# Nanobody substitutions against the UPF0102 protein DCX13_03545

The surface this nanobody covered on DCX13_03545, a UPF0102 protein from Rhodobacterales, combined a helical patch, a few strand residues and the loop forming the C-terminal tail. Much of it was nonpolar, with some charged side chains mixed in.

Target sequence: MALCEGKGGARVRAERQHRGRAAMLAGKAAEETVERAYRRGGATLRARRWRGESGEIDLVMQGGDGLYFVEVKAAANFERAAASLMPSQMRRIVLAAQEYVGGEPDGALTPMRFDLAMVNGRGEMQVLENAFGEF

Starting nanobody (VHH): EVQLVESGGGLVQPGGSLRLSCVGSGRITGSVWMGWYRQAPGQEPEFLARILRGGFTVYADSVKGRFTISRDLAKSTVYLQMDYLKPEDTAVYYCNAIDVREFTEAWGQGTQVTVSS

Here is the predicted structure of the unmutated complex.
């Protein structure tokens, strides 16, 4: 259905263009907030803004049960943050994570978890663990 | 290919309620994000609500407090309960599914909701 294709993406893209510079600065602050929360939960940082050939991963955290690949979405409210994560971005993150684990002792067998961390306009955070990918 | 079928639309007076249903072709599991959008003629599509893996829900500000998304995984069905309906809620309502393991997206054919006195 032509109606269903791209309409949500087009609206999200236009909002991104309007708020590009401010969103970039807010996004970096949001990533720092999320990293601190993961550290308080016992995870340690492996990488920030790690770039593979397939995409970029906002945070790679080492947990007790494996690696956490965290996508950080900042918006005015949690609803908009969650709505901005598209299937194509999920796919690129998973592919990038597969590249990342190539350097791990267990390689492709490394336990992986893909989290969505949402930060609202007040700096409050909500995390959906294991939000996408294989479980 | 995933197929989604919406039902429950119709004509309702302002202040009334409707419950929309969306049944999936057996691919609606906990690993599928389900959502609702609407589109009025000449308007851009509008996100309304989504239920994510684990039952986490999000709502657009325009419908928060009036609309409730829920699901029954055993029936492969997602619902949108719409209360205190207003004429501006008149639109075609679409169900959306995102498979977060296979990264695919599916849309239903839509169901018309008309709020009119």
């Amino acid at each position: 259905m032509a109606l269903c294709e791209g309409k949500g993406g087009a609206r999200v893209r236009a909002e991104r263009q309007h708020r590009g510079r401010a969103a970039m600065l807010a996004g970096k602050a949001a990533e720092e907030t999320v990293e601190r929360a993961y550290r308080r939960g016992g995870a340690t940082l492996r990488a920030r803004r790690w770039r593979g050939e397939s995409g970029e991963i906002d945070l790679v955290m080492q947990g007790g049960d494996g690696l956490y690949f965290v996508e950080v979405k900042a918006a005015a409210n949690f609803e908009r943050a969650a709505a901005s994560l598209m299937p194509s971005q999920m796919r690129r993150i998973v592919l990038a994570a597969q590249e990342y684990v190539g350097g791990e002792p267990d390689g492709a067998l490394t336990p992986m978890r893909f989290d969505l961390a949402m930060v609202n306009g007040r700096g409050e955070m909500q995390v959906l663990e294991n939000a996408f990918g294989e479980f | 290919e995933v197929q989604l079928v919406e039902s429950g639309g119709g004509l309702v007076q302002p202040g009334g309620s409707l419950r929309l249903s969306c049944v999936g072709s057996g691919r609606i599991t906990g690993s599928v994000w389900m959502g609702w959008y609407r589109q009025a003629p000449g308007q851009e599509p509008e996100f309304l609500a989504r239920i994510l893996r684990g039952g986490f829900t999000v709502y657009a500000d325009s419908v928060k407090g009036r609309f409730t998304i829920s699901r029954d995984l055993a029936k492969s069905t997602v619902y949108l309960q719409m209360d205190y309906l207003k004429p501006e809620d008149t639109a075609v309502y679409y169900c959306n599914a995102i498979d977060v393991r296979e990264f695919t997206e599916a849309w239903g054919q839509g169901t018309q909701v008309t709020v009119s006195s």

Every structure and outcome here was computed, with nothing measured in a lab. Numbering runs sequentially along each chain rather than by an antibody scheme, and residues belong to the binder unless marked as the target's. Each design was built on the current lead, meaning the best one up to that point.

## CDR1 and CDR2 against the strands and helices

L52M changed a CDR2 leucine that rested against target L128. The variant showed better predicted binding and became the current lead. Methionine kept the same partner, so the contacts did not explain the gain, though its longer, more flexible chain may have fitted this nonpolar spot more comfortably.

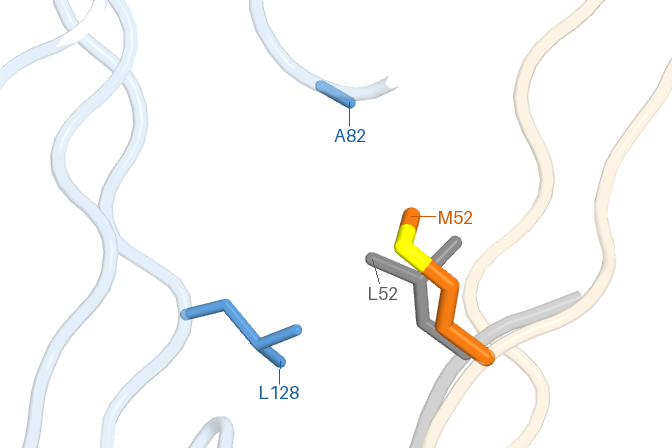
L52M is shown with the old side chain in gray, the new one in orange and target A82 and L128 in blue. The close-ups each come from a single predicted structure, whose polar contacts are dashed; the text goes by what most predictions agree on, which may be fewer bonds.

W33I replaced the CDR1 tryptophan lying against target M90 and A131. The verdict was a predicted loss, and W33 stayed. Isoleucine only grazed target M90, the binder shifted, and F103 lost its backbone hydrogen bond to target R91. A small branched side chain probably could not fill the space of the broad indole ring.

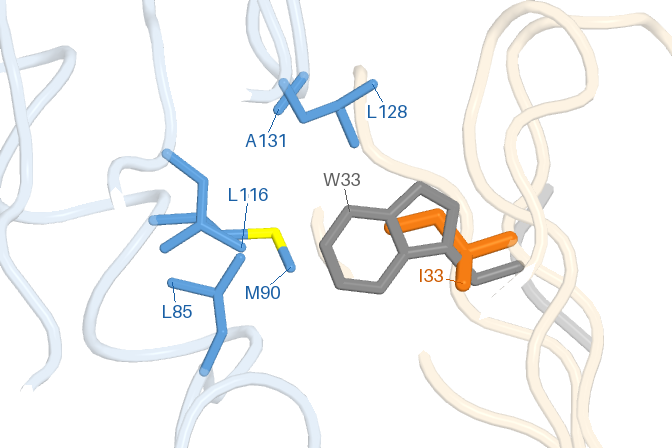
W33I is shown among target L85, M90, L116, L128 and A131.

M52P put proline in place of the CDR2 methionine touching target L128. I'd call it a heavy loser for predicted binding, and M52 was retained. No reliable pose emerged. Proline restricts the backbone and lacks an amide hydrogen, so it may have distorted the start of the loop.

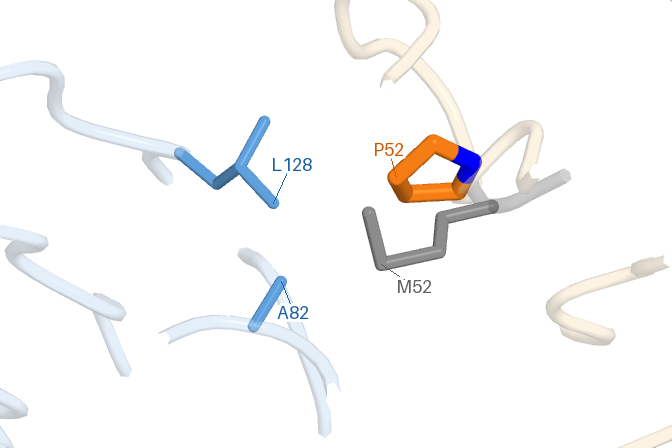
M52P is shown beside target A82 and L128.

The next design combined S31Q, R53Y, F56M and E102A. In CDR2, R53 had hydrogen-bonded to the backbone of target N130 and G133 while lying along the tail, and F56 had covered target M118 and Q126. S31 in CDR1 and E102 in CDR3 had only brushed target F135 and R91, respectively. The variant showed far poorer predicted binding and was dropped. It could not be placed with confidence. Losing the arginine's bonds was a plausible cause, but no substitution was isolated.

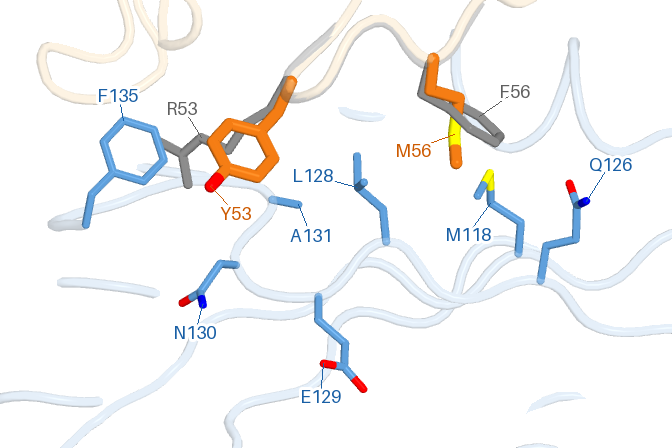
R53Y and F56M are laid onto the earlier design's pose, near target M118, Q126, L128, N130 and F135.

V58P altered a CDR2 valine in contact with target E79 and A82. The computed verdict was roughly neutral, so the current lead kept valine. Proline still met target E79 but no longer A82, and elsewhere R101 lost its salt bridge to target E134. Apparently neither lost contact was decisive.

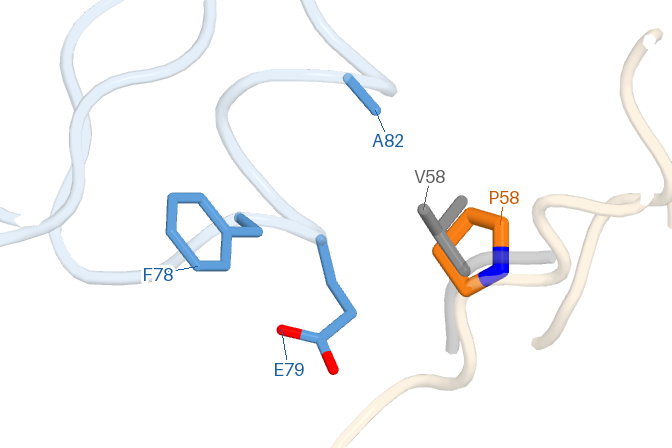
V58P is shown with target F78, E79 and A82.

## The loops around the C-terminal tail

V100T changed a CDR3 valine that sat against target M90 and F132 and shared a backbone-to-backbone hydrogen bond with target G133. I'd call it a winner for predicted binding, and it joined L52M in the current lead. Threonine preserved those contacts, while W33 regained a hydrogen bond to the backbone of target A131 and R53 added one there. Threonine is shaped like valine but carries a hydroxyl, which may have suited a spot where nonpolar side chains met exposed backbone.

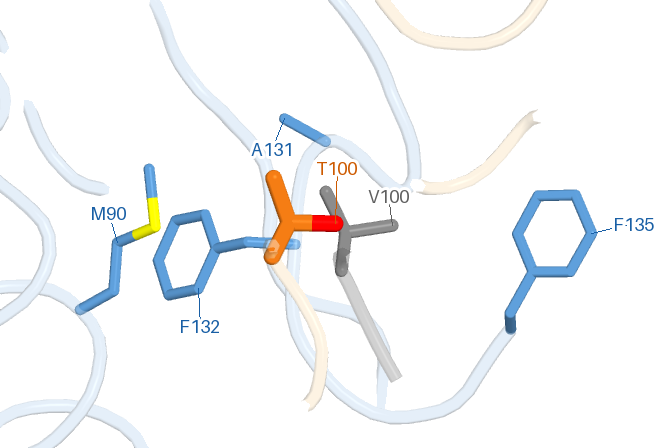
V100T is shown with target M90, A131, F132 and F135.

G30S added a side chain to a CDR1 glycine that just reached target F135. The variant showed poorer predicted binding and was set aside. Serine made no lasting contact, and both S31 and R101 came off target F135. Glycine may have allowed a loop shape that helped hold this terminal ring.

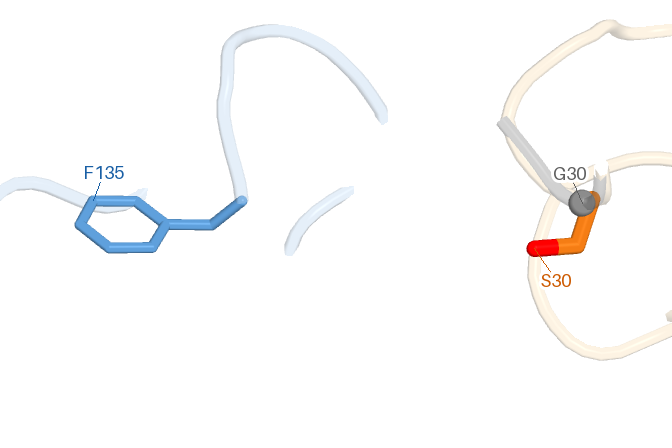
G30S is shown near target F135.

W33F, R53L, F56S and F103V came together, spanning all three CDRs. W33 had touched target M90 and A131, R53 had bonded to the tail's backbone, and F56 had covered target M118, Q126 and L128. F103 had nestled among target P87, M90, R91 and V94. The verdict was a large predicted loss, and none was kept. There was no dependable pose. Shrinking three aromatics and removing the arginine probably stripped away too much interface, although the blame could not be divided.

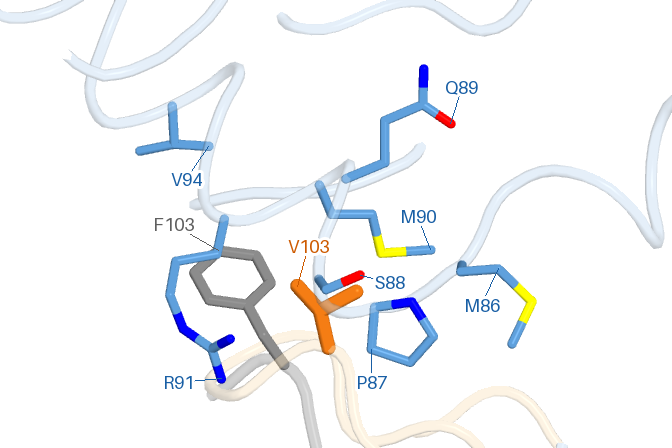
F103V is laid onto the earlier design's pose, beside target P87, M90, R91 and V94.

R53W changed that CDR2 arginine alone. It had hydrogen-bonded to the backbone of target N130, A131 and G133 and leaned on target A131, F132 and F135. I'd call this a major loser for modelled binding, so R53 remained. No convincing pose was found. Bulk was apparently not enough, as a rigid indole cannot offer backbone carbonyls the spread of donors that arginine can.

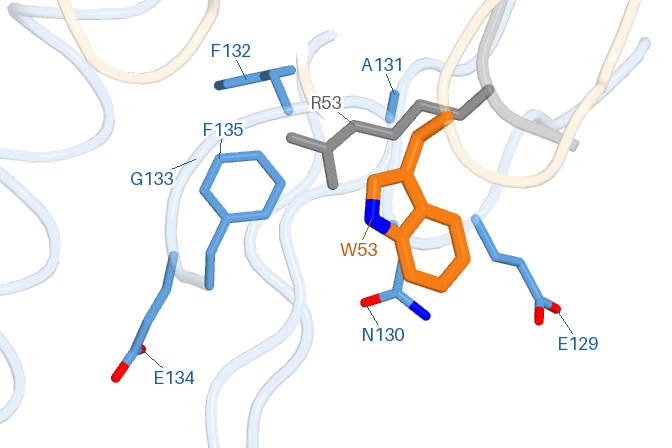
R53W is shown along target E129 through F135.

## CDR3 beside the helical patch

E105P replaced a glutamate late in CDR3 that only skimmed target M86 and P87. The variant showed far poorer predicted binding and was discarded. It gave no trustworthy pose, which such light contacts did not explain. I suspect proline disturbed the backbone that positioned the rest of CDR3.

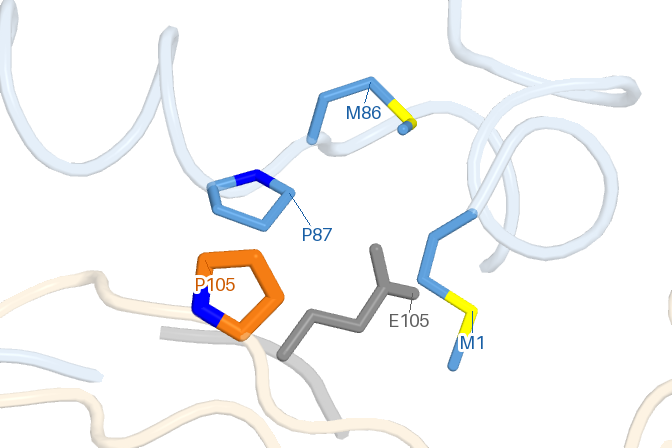
E105P is shown with target M1, M86 and P87.

I98E swapped in glutamate for the CDR3 isoleucine seated on target P87 and M90. The verdict was a large predicted loss, leaving I98 in place. Glutamate held on to target P87 but not M90, the binder moved, and S31, R53 and R101 all lost target F135. The likely problem was the cost of burying a charge against a nonpolar patch.

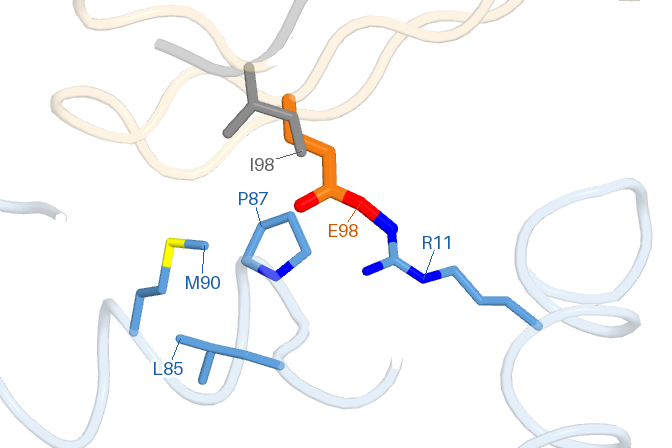
I98E is shown with target R11, L85, P87 and M90.

## The tail, its neighbours and the rim

R53K exchanged one positive side chain for another at the CDR2 position bonded to the backbone of target N130, A131 and G133. I'd call it a loser for predicted binding, and arginine stayed. Lysine kept the bond to target N130 and formed a salt bridge with target E134, which R101 also leaned on. However, the other backbone bonds disappeared, and S31 and R101 left target F135. This suggested that arginine's hydrogen-bonding geometry mattered beyond its charge.

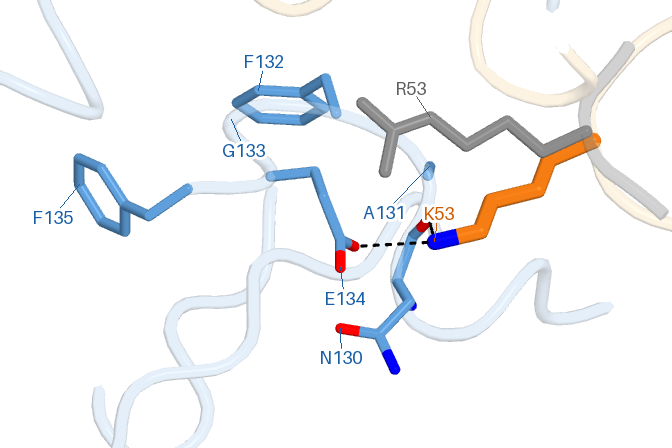
R53K is shown along target N130 through F135.

Another design carried S31N, R53Q, F56I and F103L. S31 had touched target F135, R53 the tail, F56 the strand residues and F103 the helix around target M90. The variant showed far poorer predicted binding and was not kept. N31 and I56 made only glancing contact. Q53 reached target L128 and bonded to the backbone of target A131, while L103 met target M90, R91 and F132 but not P87 or V94. Elsewhere, W33 lost its hydrogen bond, T100 its contact with target M90 and R101 its salt bridge. The interface seemed to loosen throughout, with no single culprit identifiable.

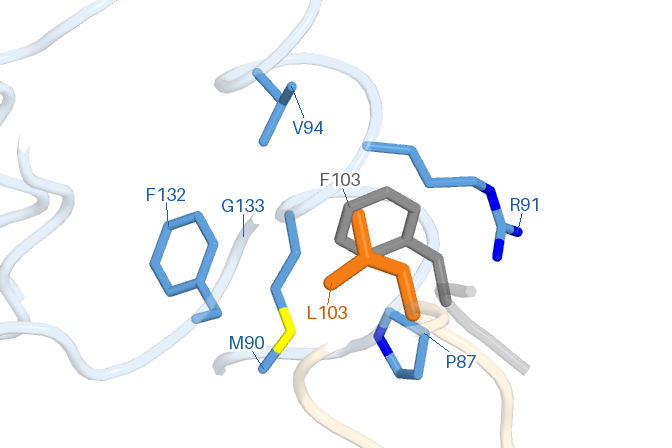
F103L is shown with target P87, M90, R91, V94 and F132.

F56M in CDR2 was then combined with I98V, T100Y and E102D in CDR3. F56 had covered the strand residues, I98 had met target P87 and M90, T100 had lain against target M90 and F132, and E102 had grazed target R91. The computed verdict was a large loss, and the current lead stood. The complex could not be modelled confidently. Tyrosine may have crowded the space at position 100, but the other substitutions could also have contributed.

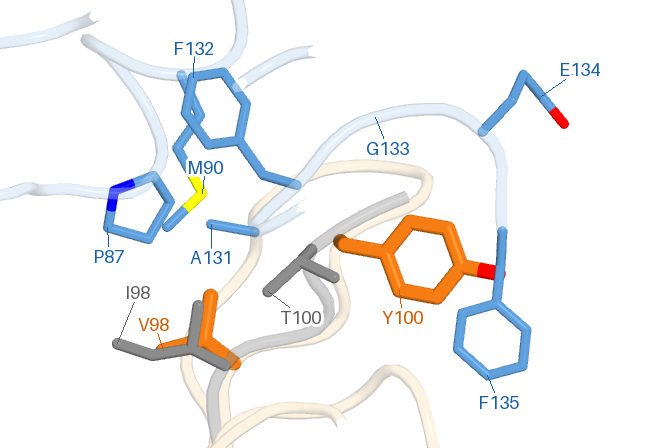
T100Y and I98V are laid onto the earlier design's pose, near target P87, M90, F132 and G133.

I28L and V32H in CDR1 arrived with T57I in CDR2 and E102L in CDR3. Of the old residues, E102 had faintly touched target R91, and the rest had no consistent contact. I'd call the set a winner for predicted binding, and all four entered the current lead. None of the new side chains held a stable contact, yet M52 gained target A82 and F103 gained target G133. The benefit was presumably indirect, perhaps through loop shape, and could be credited only to the group.

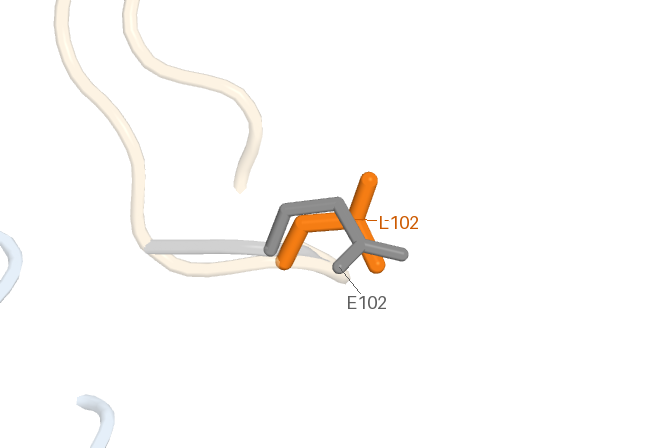
E102L is shown with no target residue close enough to be drawn.

T100V restored the original CDR3 valine where threonine had touched target M90 and F132 and bonded, backbone to backbone, with target G133. The variant showed poorer predicted binding, so T100 stayed. Valine made the same local contacts, and P45 and W107 picked up target L3, but R53 lost its bond to target A131 and F103 left target G133. Together with V100T, this suggested that threonine helped its neighbours settle against the tail.

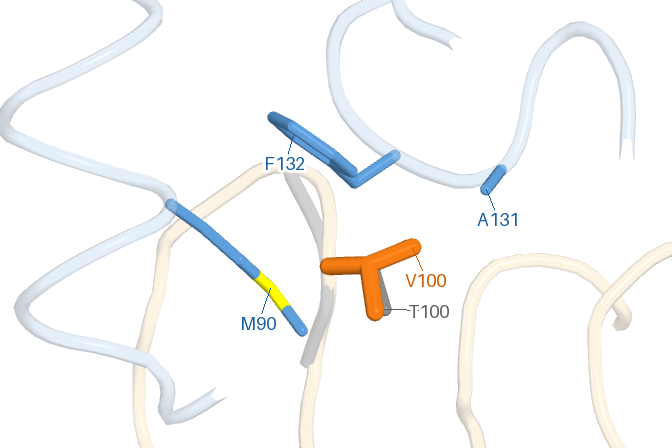
T100V is shown with the old binder laid onto the new pose, beside target M90, A131 and F132.

## The whole interface

The best design overall carried I28L, V32H, L52M, T57I, V100T and E102L. Its predicted binding was far better than the starting nanobody's, and its interface was modelled with confidence.

Final sequence: EVQLVESGGGLVQPGGSLRLSCVGSGRLTGSHWMGWYRQAPGQEPEFLARIMRGGFIVYADSVKGRFTISRDLAKSTVYLQMDYLKPEDTAVYYCNAIDTRLFTEAWGQGTQVTVSS

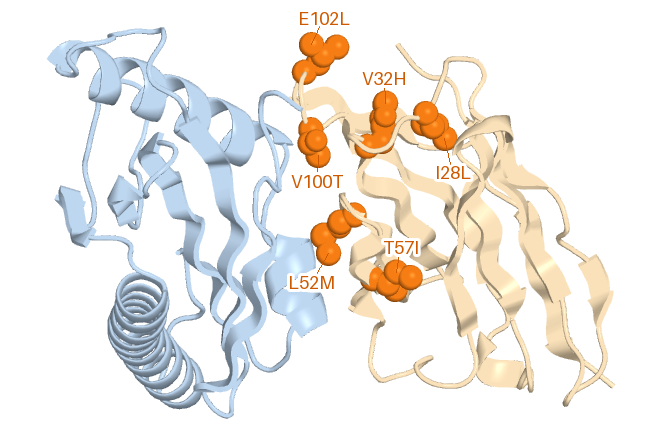
The final complex is shown with the target in pale blue, the binder in pale orange and side chains that differ from the start as orange spheres.

The predictions favored a binder that hydrogen-bonded to the backbone of the target's tail while covering the nonpolar surface around target M90. At the tail, that meant arginine at position 53 and threonine rather than valine at 100. Around target M90, it meant a large aromatic at 33 and a nonpolar side chain at 98, with methionine preferred at 52 against target L128. F56 on the strands and F103 on the helix also appeared to carry the interface, although neither was changed alone.

The predictions disfavored replacing R53, even with lysine, as well as shrinking W33, putting a negative charge at 98 or exchanging G30 for serine. Proline was tolerated at 58 but very costly at 52 and 105. Overall, the modelled gains came from conservative substitutions within the interface and from changes just outside it that left the main contacts intact.